# Side-chain changes in a nanobody modelled against a minor capsid protein

The target was a minor capsid protein: MRYNKRVSFSKETKGSYNPKTSKYDVKEQVYNEVPCNISPLSPQRTNLEYGDVTKDINVIRLNGYFEPQVTHAYIKGVKHIITKRIDYEHDTVFYAEEVK

The starting nanobody, numbered sequentially along its chain, was: EVQLVESGGGVVQPGGSLRLSCAASGFTISDNEMYWYRQAAGIERELIASIYSEGFQSYVKSVKGRFTISRDNSENTMYLQMNSLRAEDTGLYYCAKLKSKTGSISSNGGDDYYYWGQGTLVTVSS

The predicted pose of the binder on its target:
């Protein structure tokens, strides 16, 4: 399996209360340039997992375990929401859907 | 203004150890993602290790367990401790920093998205 692609991840969390806006700030931790393999989820698997063959799901396979918790992935600058994470013994796989 | 200077390369026998240094200026290492790349003759540059601002470290499979990335924030210097060196570790080693603070999300590892040092040569031979 080739790991010649790069993905960036982010974790968006609630930050400190901002009295100027009366809202919580969004805190973001970013992890750039993570080596990966990226492939589309097949229409059959997409329908099985999501009940909708029209969803565009990318499977992001890492060459190793990715300890940080993350909520979003950026593929070629395009923001995706992580819909599923599978931690195998020695590697991590993310399923991600483009945020439109 | 951003400068990276690698040092610590040399000739070592298989099974030996080396420690590489990357002295940084023009920015604070602890506020940035930092990377080590290497390049063997006839091969494109290969990302081998990363250290993130909060301290998480990532390694490619070929060096994991043998190499350790670290930094000394008081000296603004990043290190790569290389143990159990093999012939295939021979190459020119570069430290790197992304040019954009938001990261090079679309870079896919392209050279134009990084500041690079001049490199330090590591030769592993008997």
């Amino acid at each position: 399996m080739r790991y010649n692609k790069r993905v960036s991840f982010s974790k968006e969390t609630k930050g400190s209360y901002n009295p100027k806006t009366s809202k919580y700030d969004v805190k973001e931790q970013v992890y750039n340039e993570v080596p990966c393999n990226i492939s589309p989820l097949s229409p059959q698997r997409t329908n099985l997992e999501y009940g909708d063959v029209t969803k565009d799901i990318n499977v992001i396979r890492l060459n190793g375990y990715f300890e940080p918790q993350v909520t979003h992935a950026y593929i070629k600058g395009v923001k995706h929401i992580i819909t599923k994470r599978i931690d195998y013994e020695h590697d991590t796989v993310f399923y991600a859907e483009e945020v439109k | 203004e951003v400068q990276l200077v690698e040092s610590g390369g040399g000739v070592v026998q298989p099974g030996g150890s080396l420690r590489l240094s990357c002295a940084a200026s023009g920015f604070t290492i602890s506020d940035n993602e930092m990377y080590w790349y290497r390049q063997a003759a006839g091969i494109e540059r290969e990302l081998i290790a990363s250290i993130y601002s909060e301290g998480f470290q990532s390694y490619v499979k070929s060096v994991k367990g043998r190499f350790t990335i670290s930094r000394d924030n008081s000296e603004n210097t990043m290190y790569l401790q290389m143990n159990s060196l093999r012939a295939e570790d021979t190459g020119l080693y570069y430290c790197a920093k992304l040019k954009s603070k938001t990261g090079s999300i679309s870079s896919n590892g392209g050279d134009d998205y990084y500041y690079w040092g001049q490199g330090t040569l590591v030769t592993v031979s008997s």

All structures and outcomes here were computed, not measured, with each effect judged by comparing predicted interfaces.

## The binder's loops and the target strand around N32

The first candidate carried Y52→F in CDR2, the binder's second recognition loop, and G103→N in CDR3. Y52 had rested against target Y31 and N32 and hydrogen-bonded to the N32 backbone, while G103 had only grazed that asparagine. In silico, the candidate underperformed the starting design, which remained the template, meaning the best design so far. No reliable pose emerged. Phenylalanine lacks the hydroxyl needed for the bond, a plausible cost, although the glycine replacement may also have mattered.

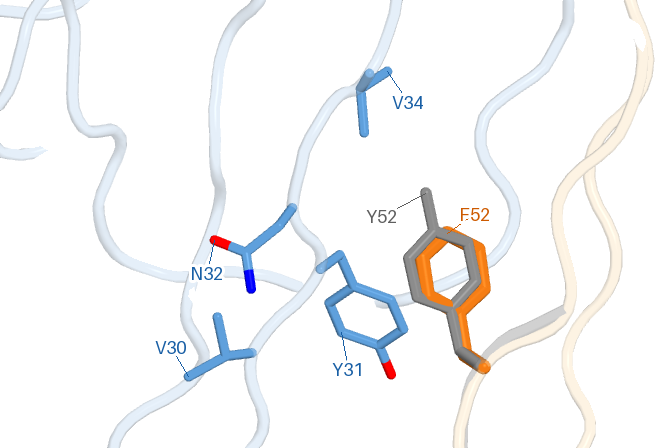
Y52→F is laid onto the earlier pose near target Y31 and N32, with the old side chain gray, the new one orange and the target blue. Each close-up shows one of several predicted models, with close polar atoms joined by dashes; only those that persist from model to model count as bonds in the text.

Next came E54→T in CDR2 with S104→Y in CDR3. E54 had touched target Q29 and Y31, hydrogen-bonding to the latter, and S104 had lacked a steady partner. By the model, this candidate was far more likely to bind, and it became the template. T54 kept the glutamate's contacts with a shorter, neutral side chain, while Y104 brushed target V30 and N32. Elsewhere, binder Y59 and K64 gained hydrogen bonds to target N63. The binder may have settled differently as a whole, and this comparison could not divide the credit.

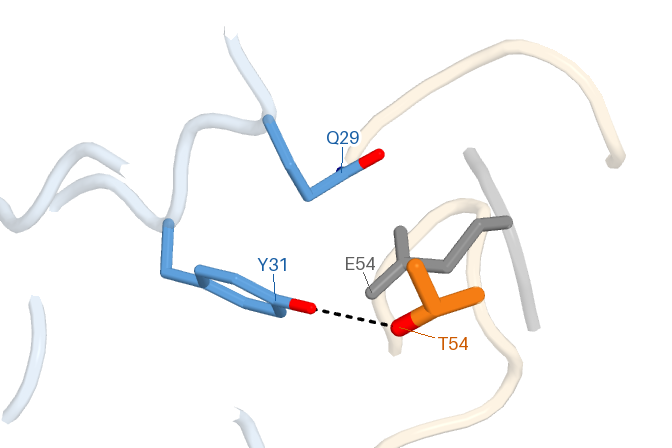
E54→T is shown beside target Q29 and Y31.

E33→Q in the binder's CDR1 was then paired with Y104→I. The glutamate had lain against target N32, bonding to both its backbone and its side chain, and Y104 had made only glancing contact with target V30 and N32. The pair outperformed the template in silico, and both changes were carried forward. Q33 preserved the bonds without the charge, I104 nestled against target V30 and Y74, and neighbouring I105 reached target E33. Better nonpolar packing was one possible reason, and removal of a partly buried charge was another.

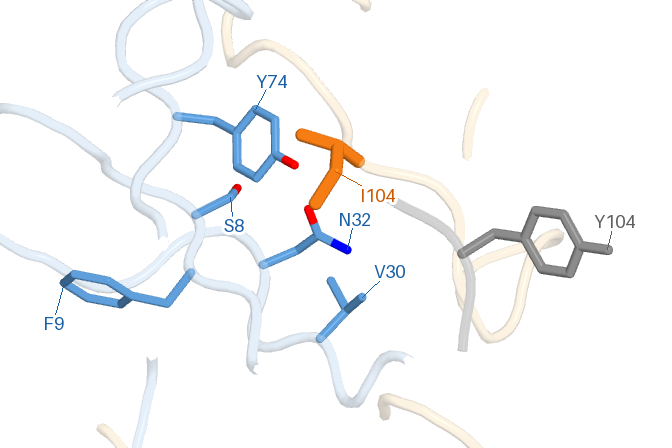
Y104→I appears near target V30, N32 and Y74, with the old binder laid onto the new pose.

T54→E, made alone, put glutamate back where threonine had touched target Q29 and bonded to Y31. The model rated this candidate less likely to bind. E54 still bonded to target Y31 but no longer lay against Q29, and binder S53 lost its own bond to that glutamine. A compact, neutral residue therefore seemed to suit this end of the strand better than a long acidic one.

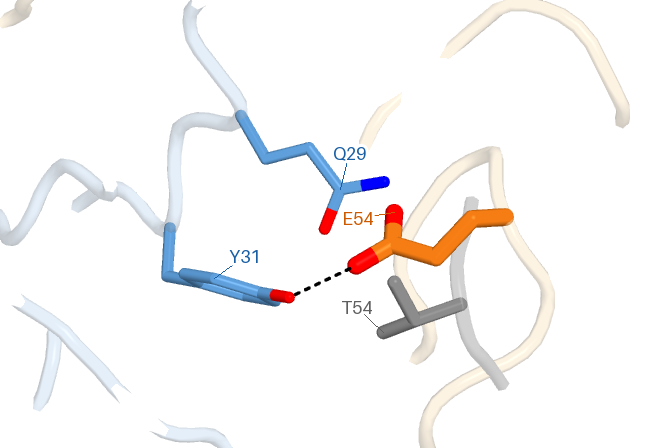
T54→E is drawn with target Q29 and Y31.

I104→T replaced the isoleucine that had leaned on target V30 and Y74. It underperformed by a wide margin in silico. T104 held on only through a hydrogen bond from its backbone to target N32, and although I105 moved onto target V30, G103 lost its bond to the strand. Threonine is branched like isoleucine but smaller and polar, so it probably covered this nonpolar patch poorly.

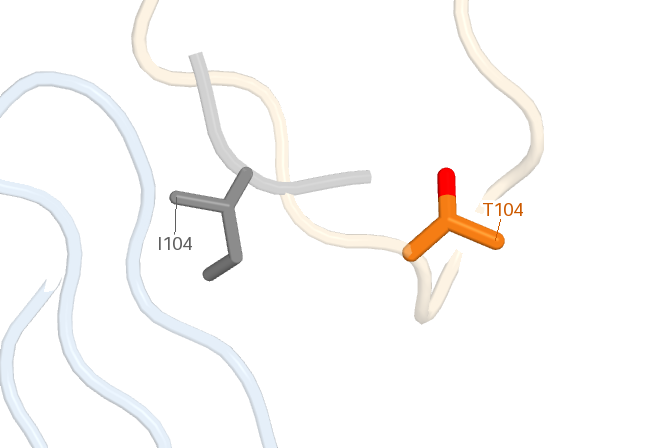
I104→T is shown with the old binder laid onto the new pose and no target residue near enough to draw.

Another candidate combined Y59→H in CDR2 with I104→M. The backbone of Y59 had bonded to target N63, and I104 had covered target V30 and Y74. Binding was less likely, by the model. H59 only skimmed target N63, and M104 found no stable contact. Methionine is nonpolar but flexible and may have held the patch less firmly, though the histidine could also have been responsible.

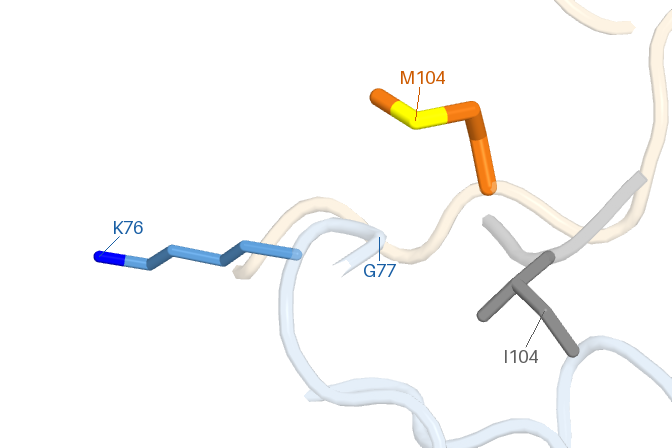
I104→M appears with target K76 and G77, the old binder laid onto the new pose.

## The flanking surfaces around target F66 and K76

F56→T in CDR2 came together with L98→H in CDR3. F56 had sat among target Y31, F66 and P68, and L98 had rested on target N32. The model made this candidate far less likely to bind. T56 reached only target P68, and H98 had no lasting partner. New bonds from binder S107 and Y114 to target E33 did not make up the difference. Lost nonpolar packing was the likely cause, at either position or both.

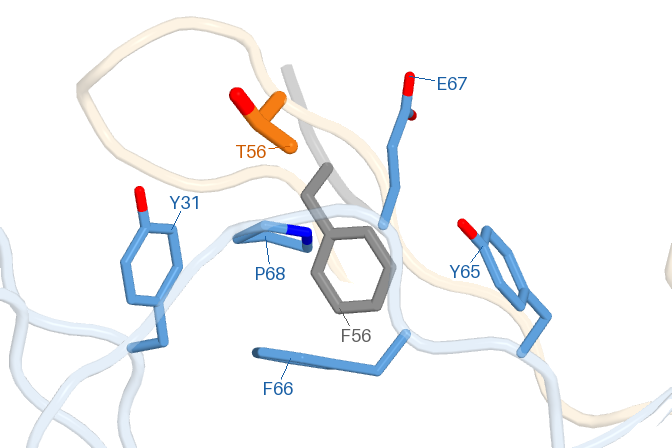
F56→T is shown among target Y31, F66 and P68.

S106→I altered a CDR3 serine that had lightly touched target E33, K76 and G77. In silico, it underperformed the template. I106 pressed against target R6, S8, Y74 and I75, but binder I105 left target E33 and Y59 lost its bond to target N63. The branched hydrophobic side chain may have shifted the loop at a cost to other contacts. A residue could evidently touch more of the target without improving the design.

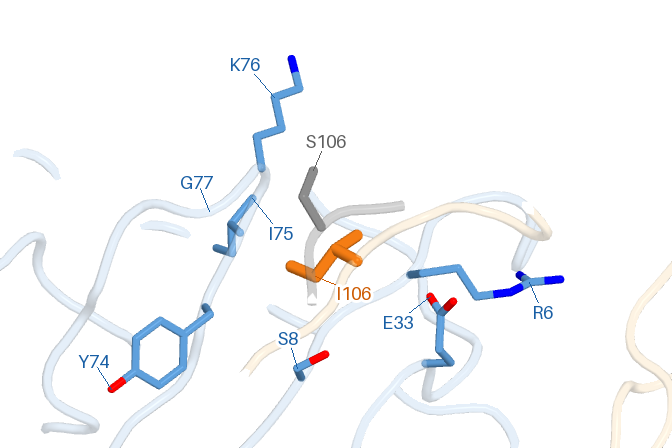
S106→I is drawn near target R6, S8, Y74, I75 and K76.

## The backbone of target N32

Q33→H was tried with S107→Y in CDR3. Q33 had bonded to the backbone and side chain of target N32, whereas S107 had scarcely reached target E33. The candidate underperformed heavily in silico, and the model could not place it with confidence. Histidine may have failed to reproduce the glutamine's bonding geometry, or tyrosine may have crowded the interface, but there were no contacts to decide between these ideas.

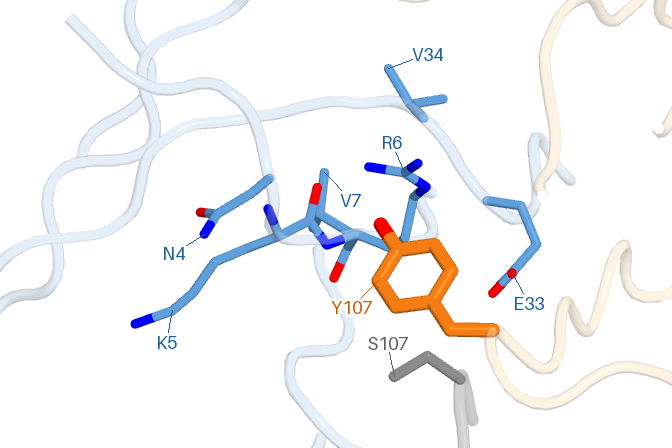
S107→Y is laid onto the earlier pose near target R6 and E33.

Y52→I, on its own, exchanged the tyrosine that had lain along target Y31 and N32 and bonded to the N32 backbone. By the model, the result was far less likely to bind, and its pose was uncertain. Isoleucine offers neither a flat ring nor a hydroxyl, which suggested that hydrophobic bulk was not enough here.

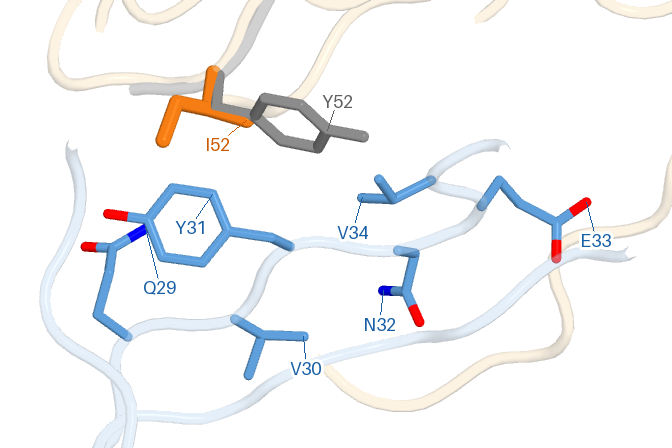
Y52→I is laid onto the earlier pose along target Q29 to V34.

The following candidate joined Q33→L to Y52→F. Both original residues had touched target N32 and hydrogen-bonded to it, and Y52 had also met target Y31. This combination greatly underperformed in silico and gave no dependable pose. Each replacement kept roughly the original size while removing the polar group, so the strand's backbone may have been left without partners. The share due to each change remained unknown.

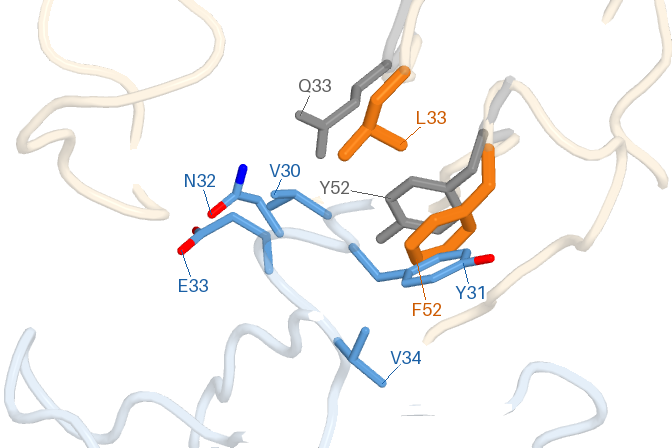
Y52→F and Q33→L are laid onto the earlier pose beside target Y31, N32 and E33.

Y52→Q put an amide in place of the ring that had contacted target Y31 and N32. Binding became far less likely, by the model, again without a trustworthy pose. Glutamine can donate a hydrogen bond, but it is more flexible than tyrosine and has less reach. Together with the other variants, this implied that the position needed both the ring and the hydroxyl at its tip.

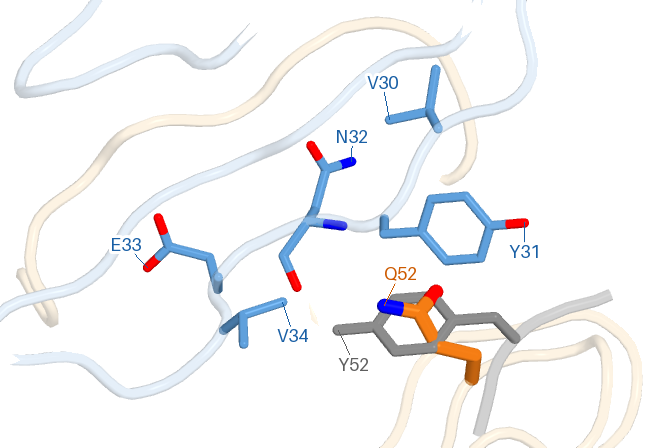
Y52→Q is shown with target V30 to V34.

## The surface between target P35 and F66

S58→F changed a CDR2 serine that had hardly touched target V34 and P35. The candidate outperformed the template in silico and took its place. F58 spread across target V34, P35, G64, Y65 and F66, probably filling space between strand and loop that serine had left open. Other contacts shifted as well: binder Q33 gained a bond to the backbone of target V30, framework E44 formed a salt bridge with target R2, and T54 lost its bond to target Y31.

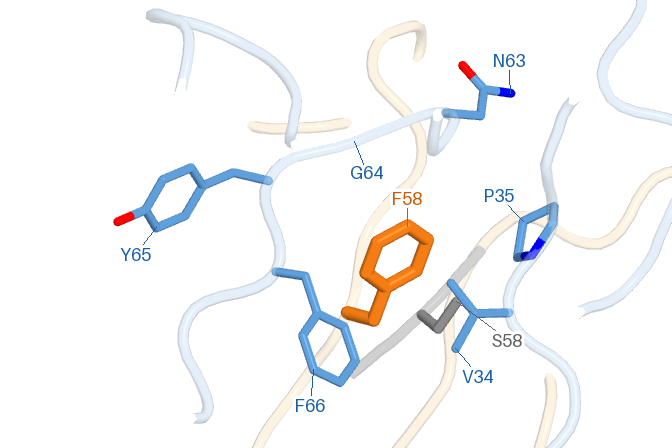
S58→F is drawn among target V34, P35, G64, Y65 and F66.

## Contacts around target Y74, K76 and the central strand

In CDR3, I104→W was combined with I105→H. I104 had covered target V30 and Y74, while I105 had touched target N32 and bonded to it through its own backbone. The model found this candidate about as likely to bind, so the template stayed. W104 retained target Y74, H105 turned to target K76, and binder Y35 and Y52 closed onto target N32. The loop apparently could accommodate a large ring by trading contacts.

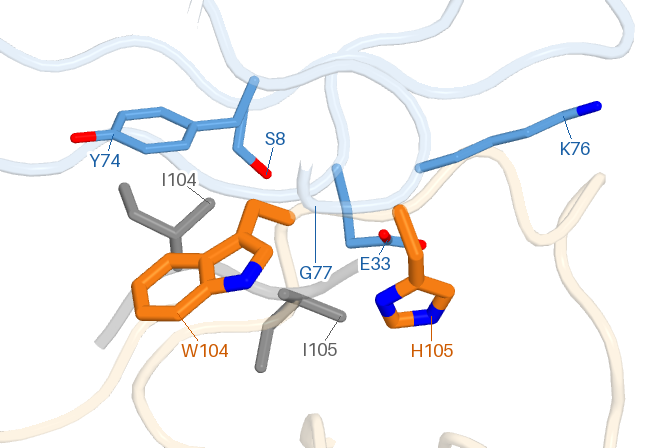
I104→W and I105→H appear near target Y74 and K76, with the old binder laid onto the new pose.

Y35→H in CDR1 was paired with Y114→K in CDR3. Both tyrosines had rested on target E33, with Y114 bonding to it and Y35 bonding to the backbone of target N32. The pair underperformed in silico. H35 still touched target E33 but lost the backbone bond, while K114 formed a salt bridge with that glutamate. The charge pair may have been too little to repay the missing bond and aromatic surface, although neither change was tested separately.

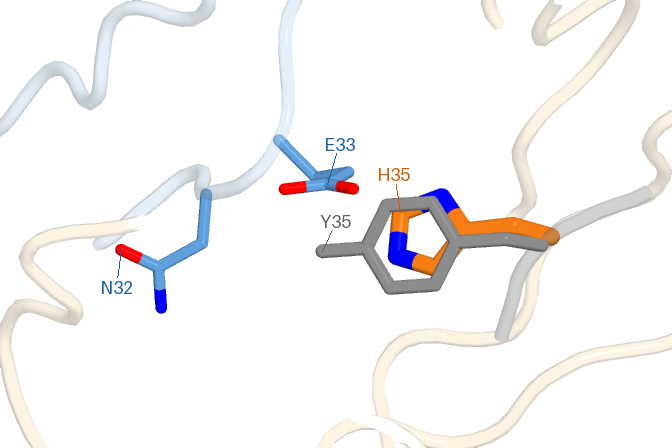
Y35→H is shown beside target N32 and E33.

Then came T54→N with I104→L. In this template T54 had touched target Q29, and I104 had lain against target V30 and Y74. The candidate performed about level in silico and was not kept. N54 bonded to target Y31, whereas L104 merely grazed target N32. Asparagine fitted the apparent preference for a small neutral residue at position 54. The contacts did not clearly explain why losing the isoleucine's packing cost so little, though the new bond may have compensated.

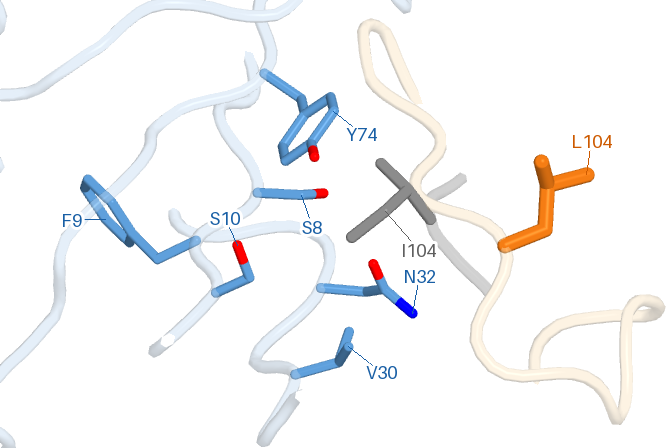
I104→L is drawn near target V30, N32 and Y74.

S107→H and N108→E altered adjacent CDR3 residues. S107 had bonded to target E33, and N108 had leaned on target K76. By the model, the likelihood of binding was essentially unchanged, and the template stood. H107 brushed target R6 and E33, and E108 made a salt bridge with target K76, while the bridge from binder E44 to target R2 disappeared. Gains and losses may have cancelled, or these contacts may have counted for little.

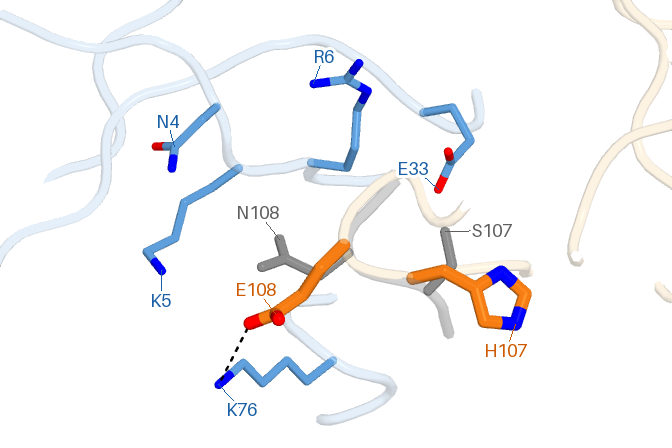
N108→E and S107→H are shown with target R6, E33 and K76.

S106→D placed an acid where serine had touched target K76. In silico it roughly matched the template, which was retained. D106 lay against target K76 and G77 without forming a salt bridge, and binder E44 lost its bridge to target R2. Set beside the isoleucine result, this suggested that position 106 suited small polar residues and gained nothing evident from a negative charge.

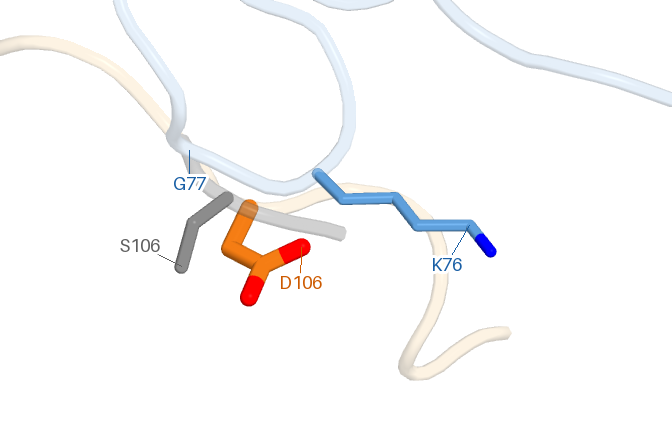
S106→D appears beside target K76 and G77.

In CDR2, Y52→V was combined with F58→S. Y52 had met target Y31 and bonded to the N32 backbone, and F58 had spanned target V34, P35 and G64 to F66. The model judged the candidate far less likely to bind and settled on no reliable pose. Both changes probably contributed, since serine had already fared worse than phenylalanine at position 58 and valine lacks the tyrosine's ring and hydroxyl.

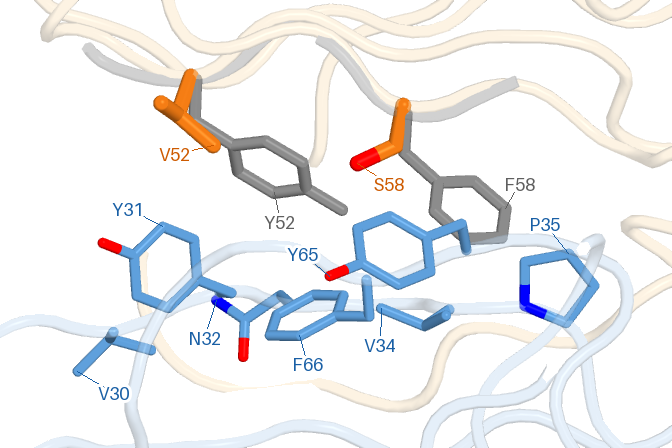
F58→S and Y52→V are laid onto the earlier pose near target Y31, N32, P35 and F66.

## The interface as a whole

The best design of the series was the S58→F candidate, which also differed from the start by E33→Q, E54→T and S104→I. By the model, it was far more likely to bind than the starting nanobody, and its interface was predicted with confidence.

Its sequence was: EVQLVESGGGVVQPGGSLRLSCAASGFTISDNQMYWYRQAAGIERELIASIYSTGFQFYVKSVKGRFTISRDNSENTMYLQMNSLRAEDTGLYYCAKLKSKTGIISSNGGDDYYYWGQGTLVTVSS

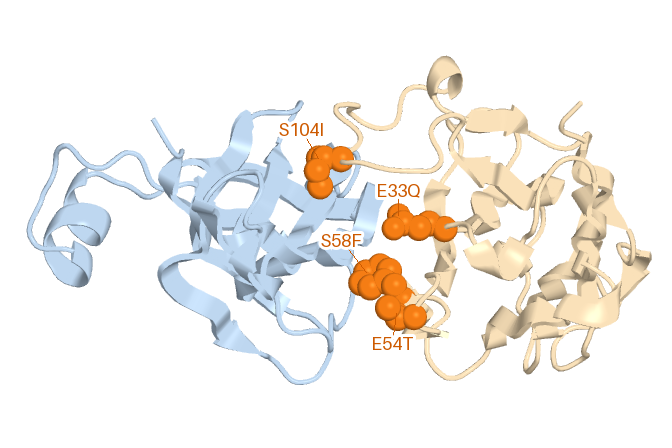
The whole final complex is shown with the target pale blue, the binder pale orange and the side chains that differ from the start as orange spheres.

The predictions favored a binder that offered hydrogen bonds to the target's backbone around N32, supplied here by Q33, Y35 and Y52. The evidence was strongest for tyrosine at 52, since every candidate without it underperformed. Support for glutamine at 33 and tyrosine at 35 came only from paired changes. Nearby, binder S107 and Y114 bonded to target E33, while framework K61, which was never varied, engaged target Y3, N63 and D91.

Around that polar centre, the predictions favored nonpolar cover: phenylalanine at 58 between target P35 and F66, probably phenylalanine at 56 and leucine at 98, and a sizeable hydrophobic residue at 104. Isoleucine served there, with leucine and tryptophan tolerated in paired changes. Position 54 suited a compact neutral side chain, and position 106 a small polar one. The changes to avoid, by the model, were replacing Y52, shrinking the CDR2 rings, and placing glutamate at 54, threonine at 104 or isoleucine at 106. Candidates that added salt bridges to target E33 or K76 showed no predicted advantage.